# Minibinder design against the antitoxin SocA-like Panacea domain

The target was the antitoxin SocA-like Panacea domain-containing protein from Lysinibacillus.

Target sequence: MVRPYDANTIADFVIQDSSSRGTPVSNLKLQKILYFLQAKYLTEFNKKLFHNEIQKWKYGPVVPDVYFRFDHYGASNIEEVPKEIDFSEFFDFFSSQEETFLFESEDDKEEVADEDKQMIKDALTNLLPYDPFRLVHLTHEHKAWLNDSSKIANGEKDISYSDDEIRFDFITNPKFQIWSK

Starting minibinder: SEEKERLLVLRKLTIDFLFKVGLLEPEEVTTNKEVDQAISEIAEKLLEKFKGMPIEEMAKSTVAEFKALAEQ

Predicted starting complex, target first:
Amino acid sequence: MVRPYDANTIADFVIQDSSSRGTPVSNLKLQKILYFLQAKYLTEFNKKLFHNEIQKWKYGPVVPDVYFRFDHYGASNIEEVPKEIDFSEFFDFFSSQEETFLFESEDDKEEVADEDKQMIKDALTNLLPYDPFRLVHLTHEHKAWLNDSSKIANGEKDISYSDDEIRFDFITNPKFQIWSK
Amino acid sequence: SEEKERLLVLRKLTIDFLFKVGLLEPEEVTTNKEVDQAISEIAEKLLEKFKGMPIEEMAKSTVAEFKALAEQ
Repeated sequence: MVRPYDANTIADFVIQDSSSRGTPVSNLKLQKILYFLQAKYLTEFNKKLFHNEIQKWKYGPVVPDVYFRFDHYGASNIEEVPKEIDFSEFFDFFSSQEETFLFESEDDKEEVADEDKQMIKDALTNLLPYDPFRLVHLTHEHKAWLNDSSKIANGEKDISYSDDEIRFDFITNPKFQIWSK
Repeated sequence: SEEKERLLVLRKLTIDFLFKVGLLEPEEVTTNKEVDQAISEIAEKLLEKFKGMPIEEMAKSTVAEFKALAEQ
């Protein structure tokens, strides 16, 4: 497997592992977990876990490539990796140039390397007990988010975290490293 | 279950419609319980309305209704 991963590969693993423990995650919680996992890798290895953009939204960090995959779950828990359903036939009638609801094929599925699986599992032990709004609150205290809080409040879109912003926050404030006890 | 799958399809169509007409911001679905409940109520009404339809026909009928509403 080539590093960094696609964020959906990491998301699938998080969904599978959290469900196996009896602590499934909602979409909101999944987004915060992805951010903290990326922060862990940036802090400990100075490398990305996944290549996808993390954006600064009103309720903290979001990976849009993962978020919009699960928006139809709303606030409900995602208890298993969903099966791919091809909706392309349905939406050709109504959308000539619009985004389709295609779910991805499983043909060339990326897998998480065993070393990374173990590191993620260890982090999840400490991340999964958090209430998602508690995680939101914690991310609002991070300087990367605060530095853009006025832009976010004014409705600006597509504001991204940089790797350096995340790494700097977590190195200079070790208490933010909630994946460790 | 097949009923859960049908409901998720109807929720996806409802969310996409509301987003396209500017009545829903992306974060509201996960952070606003009243908005999420309203979407579920719409999807449940559609589920009952199209009870017994194949899922493809249900989806097409739902899209047609939303297009008609958007044109009002």

Nothing was measured in a laboratory: every structure and effect was a computer prediction.

## The binder's first helix and loop

The first design changed binder phenylalanine 19 to arginine and valine 29 to proline. Phe19, in helix 1, had no steady partner, while loop residue Val29 grazed target Asp71, Gly74 and Ala75. The swaps were predicted to diminish binding. Arg19 formed a salt bridge with target Asp71, but the binder shifted and its Lys12 lost that same bridge, possibly offsetting the gain.

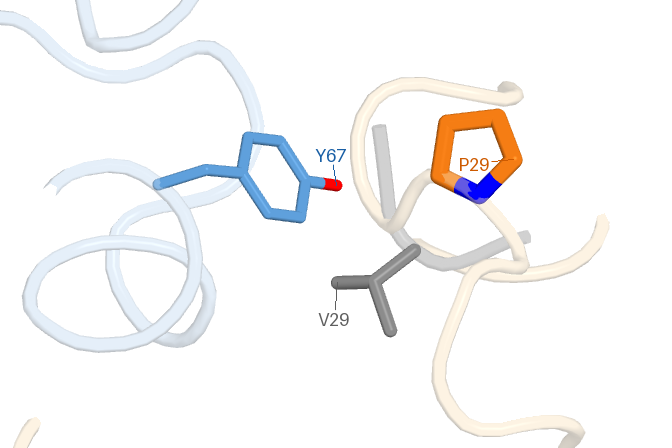
Valine 29 to proline near target Tyr67, with the old binder overlaid on the new pose (old side chain gray, new orange, target blue). Throughout, dashed lines are the polar contacts of just the one model drawn; a bond that most other predictions lack is treated as absent in the text.

Next, binder aspartate 16 to leucine was paired with glutamate 27 to glutamine. Asp16 had brushed target Phe94, and Glu27 had rested against target Trp57 and Tyr59. This was a better predicted binder and became the working design. Gln27 kept both ring contacts, while binder Leu16 and Leu13 settled against target Phe94, and binder Phe17 reached target Phe93. Leucine probably suited this oily surface better than a carboxylate, although neither swap was tested alone.

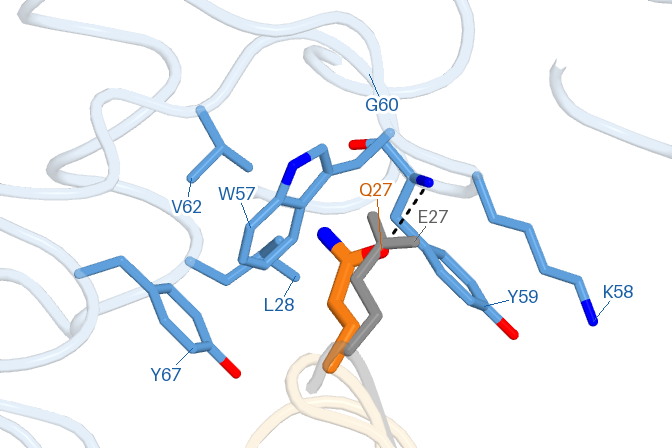
Glutamate 27 to glutamine beside target Trp57, Lys58 and Tyr59.

On that background came binder arginine 11 to histidine and phenylalanine 19 to lysine. Arg11 had hydrogen-bonded to the backbone of target His72, and Phe19 now touched target Phe68 and Glu99. The pair was expected to reduce affinity sharply. Lys19 paired with target Asp71, but His11 lacked the backbone bond, perhaps because it was too short.

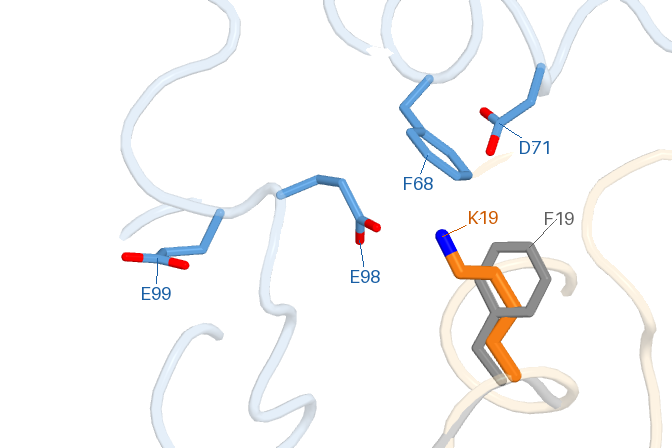
Phenylalanine 19 to lysine near target Phe68, Asp71 and Glu99.

Another design changed binder leucine 8 to phenylalanine and proline 26 to valine. Leu8 had contacted target His72 and Tyr73; Pro26 had touched target Trp57 and Phe68, its backbone bonding to Tyr67. A poorer predicted binder resulted. The packing partners remained, but binder positions 26 and 30 lost hydrogen bonds to target Tyr67 while Gln27 gained one. Proline's rigidity may have helped shape the loop.

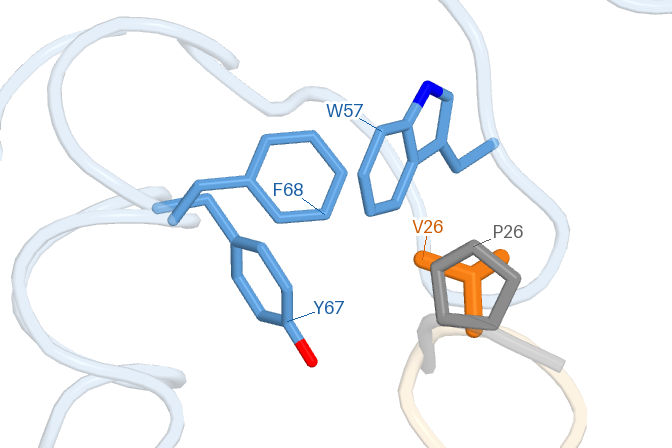
Proline 26 to valine beside target Trp57, Tyr67 and Phe68.

## The helical face and neighboring loop contacts

Binder threonine 31 to glutamine was tried with phenylalanine 66 to isoleucine, in helix 3. The old residues had touched target Tyr59 and Phe93, respectively. Together, the swaps were predicted to diminish binding. Both contacts survived, so the cost may have been indirect: binder Phe17 left target Phe93, and binder Gln27 lost its bond to the target Tyr59 backbone.

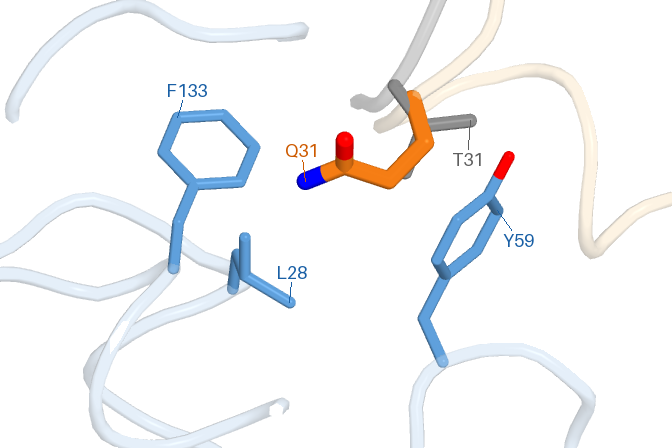
Threonine 31 to glutamine near target Leu28 and Tyr59.

Within helix 1, binder lysine 12 to arginine accompanied leucine 13 to tyrosine. Lys12 had bonded to target Asp71 and the Phe68 backbone, while Leu13 lay against target Phe87 and Phe94. This was a much poorer predicted binder. Arg12 kept the salt bridge but lost the backbone bond, and Tyr13 traded target Phe94 for Phe90. The bulkier pair may have fitted this face badly.

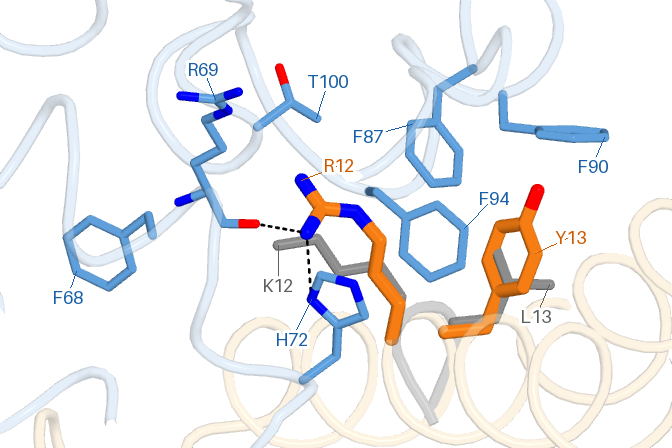
Lysine 12 to arginine and leucine 13 to tyrosine near target Phe68, His72 and Phe87.

The next swaps were binder arginine 11 to lysine, at target His72, and glutamine 27 to asparagine, at target Trp57 and Tyr59. They were expected to reduce affinity. Lys11 preserved arginine's contacts, whereas Asn27 lost target Tyr59, suggesting that the shorter amide could not reach it.

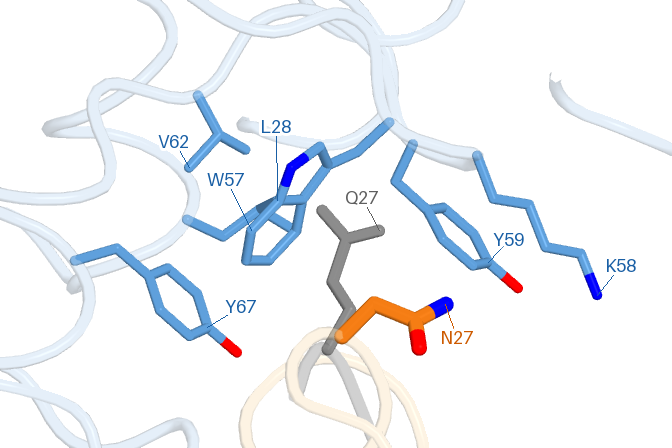
Glutamine 27 to asparagine beside target Trp57 and Tyr59.

Binder leucine 13 to glutamate was combined with phenylalanine 66 to methionine. Leu13 had met target Phe87 and Phe94, and Phe66 had met target Phe93. The changes were predicted to diminish binding greatly. No reliable arrangement emerged, though burying a charge among phenylalanines was a plausible cause.

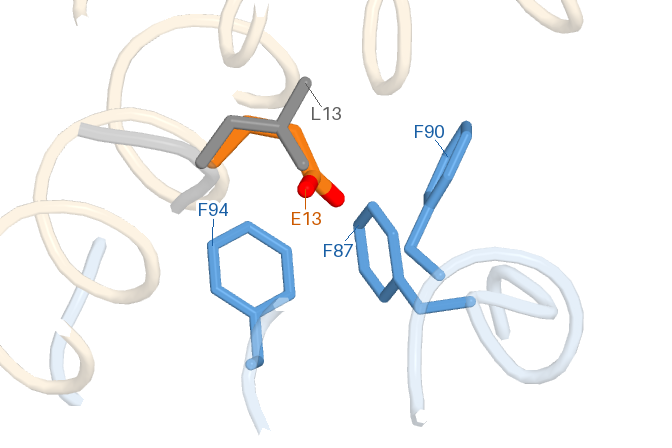
Leucine 13 to glutamate, overlaid on the earlier pose near target Phe87, Phe90 and Phe94.

Binder arginine 11 to lysine returned, now with phenylalanine 17 to tyrosine. The original residues had contacted target His72 and Phe93, respectively. The design was a poorer predicted binder. Both replacements kept their partners, so the contacts did not explain the result.

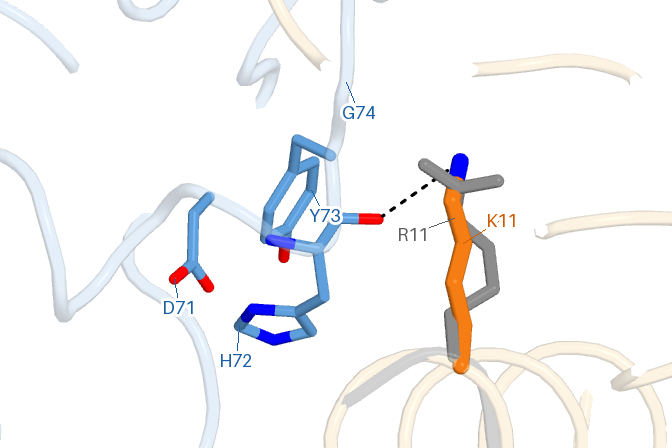
Arginine 11 to lysine near target Asp71 and His72.

## Contacts around target Tyr67 and Phe93

One design changed binder valine 9 to phenylalanine and threonine 30 to leucine. Val9 had touched target Ile85; Thr30 had touched target Asn27 and hydrogen-bonded to Tyr67. Predicted binding was essentially unchanged, and the working design was retained. Phe9 added target Phe87, while Leu30 lay against target Leu28 and Tyr67. New packing may have balanced the lost hydrogen bond.

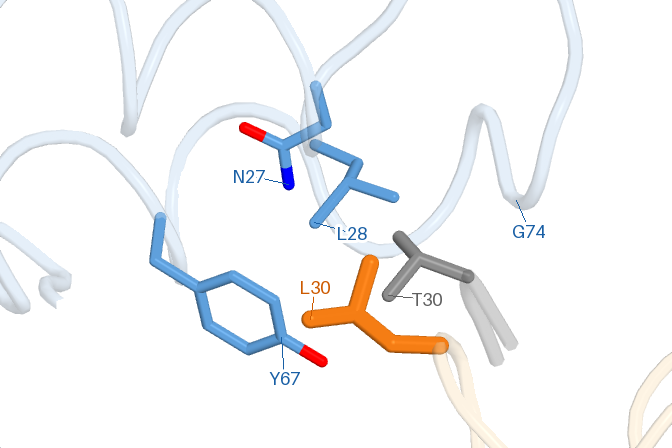
Threonine 30 to leucine beside target Asn27, Leu28 and Tyr67.

Binder phenylalanine 19 to isoleucine came with threonine 31 to glutamate. Phe19 had leaned on target Phe68 and Glu99, and Thr31 on target Tyr59. This combination was expected to reduce affinity. Glu31 added target Leu28, but Ile19 found no steady partner and binder Gln27 left target Tyr59, losses that probably outweighed the gain.

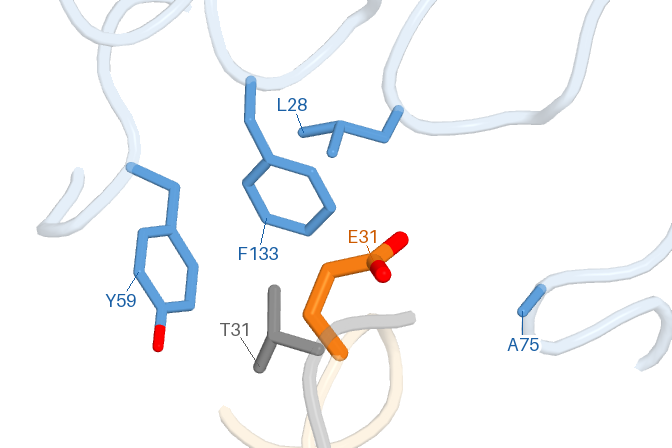
Threonine 31 to glutamate near target Leu28, Tyr59 and Ala75.

Then came binder isoleucine 15 to lysine and valine 63 to tyrosine. Ile15 had rested on target Asp71 and His72, and Val63 among target Phe90, Phe93 and Phe94. The result was a far poorer predicted binder. It could not be placed with confidence; crowding by tyrosine or loss of isoleucine's compact packing might have been responsible.

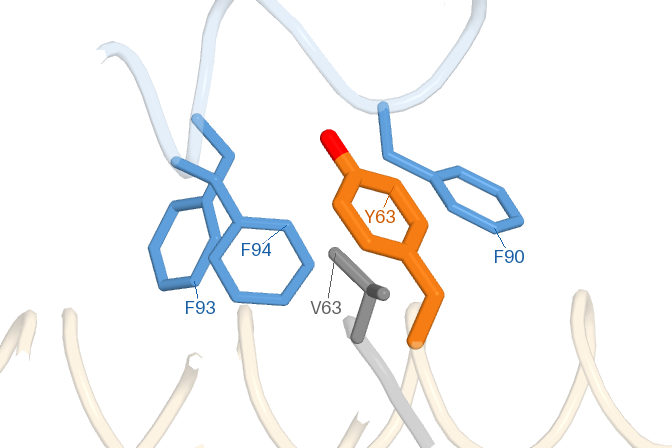
Valine 63 to tyrosine with target Phe90, Phe93 and Phe94.

Binder lysine 20 to tyrosine was paired with valine 29 to asparagine. Lys20 had lain along target Phe93 and bonded to its backbone, while Val29 only skimmed target Asp71, Gly74 and Ala75. These swaps were predicted to diminish binding severely. The pose was uncertain, but losing lysine's backbone bond was one possible reason.

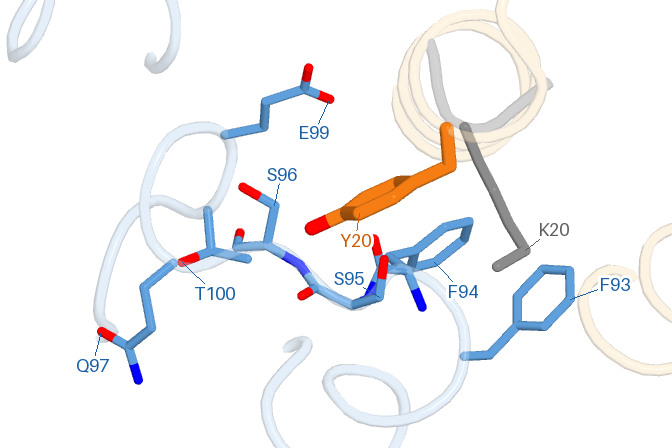
Lysine 20 to tyrosine, overlaid on the earlier pose near target Phe93 and Phe94.

## Binder positions 19 and 31

Two earlier swaps were brought together: binder phenylalanine 19 to arginine, at target Phe68 and Glu99, and threonine 31 to glutamate, at target Tyr59. The pair was expected to enhance affinity and entered the working design. Arg19 kept target Phe68 and formed salt bridges with target Asp71 and Glu98. Glu31 hydrogen-bonded to target Tyr67 and the Leu28 backbone, and binder Val29 moved onto target Trp57 and Tyr59. Charge pairing and a resettled loop plausibly helped. Each swap had appeared in a poorer design, suggesting that its value depended on the accompanying changes.

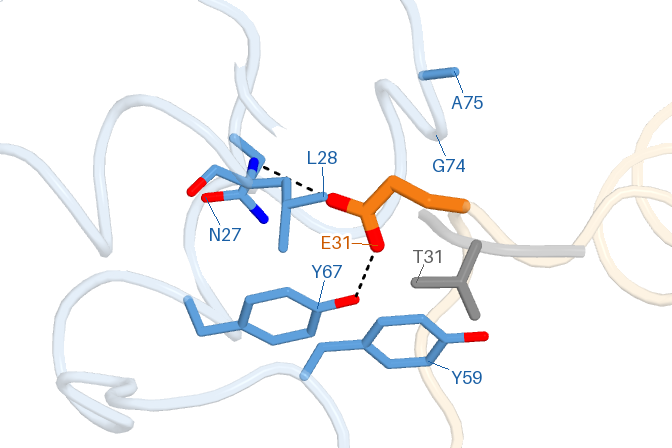
Threonine 31 to glutamate among target Leu28, Tyr67, Gly74 and Ala75.

From there, binder glutamate 5 to tyrosine was tried with glutamate 31 to threonine. Glu5 had no steady contact, whereas Glu31 had bonded to target Leu28 and Tyr67. This made a poorer predicted binder. Tyr5 reached target Ile85, but Thr31 touched only target Tyr59, and binder Val29 left target Trp57 and Tyr59. This was consistent with Glu31 anchoring the loop, without isolating its effect.

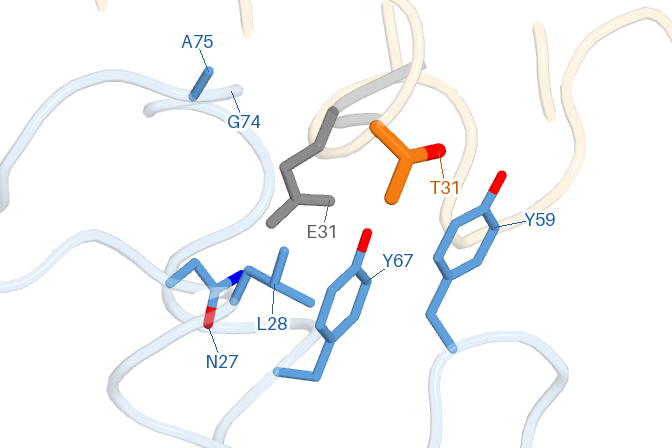
Glutamate 31 to threonine near target Leu28, Tyr59 and Tyr67.

## The interface as a whole

The best design carried four swaps: aspartate 16 to leucine, phenylalanine 19 to arginine, glutamate 27 to glutamine and threonine 31 to glutamate. Together they were predicted to boost binding greatly over the start, with a confidently modelled interface.

Final minibinder: SEEKERLLVLRKLTILFLRKVGLLEPQEVTENKEVDQAISEIAEKLLEKFKGMPIEEMAKSTVAEFKALAEQ

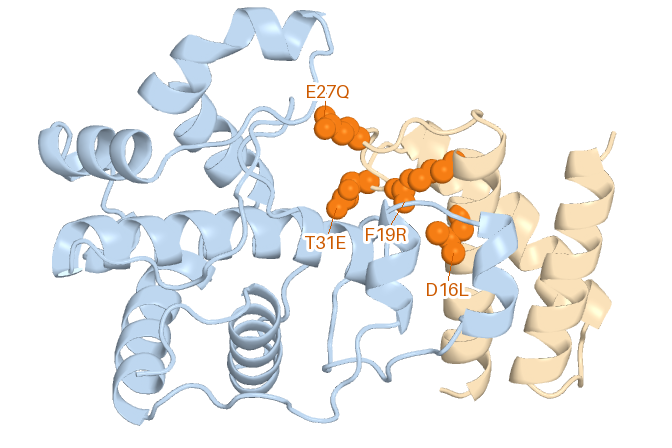
The final complex, with the target pale blue, the binder pale orange and changed side chains as orange spheres.

The predictions favored hydrophobic side chains against target Phe87, Phe90, Phe93 and Phe94, supplied by binder Leu13, Leu16, Phe17, Val63 and Phe66. Binder Leu8 and Ile15 added packing around target His72. Long, positive side chains suited the neighboring polar groups: binder Lys12 and Arg19 paired with target Asp71, Arg19 also with Glu98, and binder Arg11 and Lys20 bonded to the target backbone. In the binder's loop, the favored arrangement placed Gln27 and Val29 against target Trp57, with Glu31, in combination with Arg19, accepting hydrogen bonds from target Leu28 and Tyr67.

Because swaps came in pairs, individual warnings remained tentative. The predictions most disfavored designs that put charge or tyrosine at binder position 13, combined lysine at 15 with tyrosine at 63, or gave up the bonds from positions 11, 12 and 20 to the target backbone.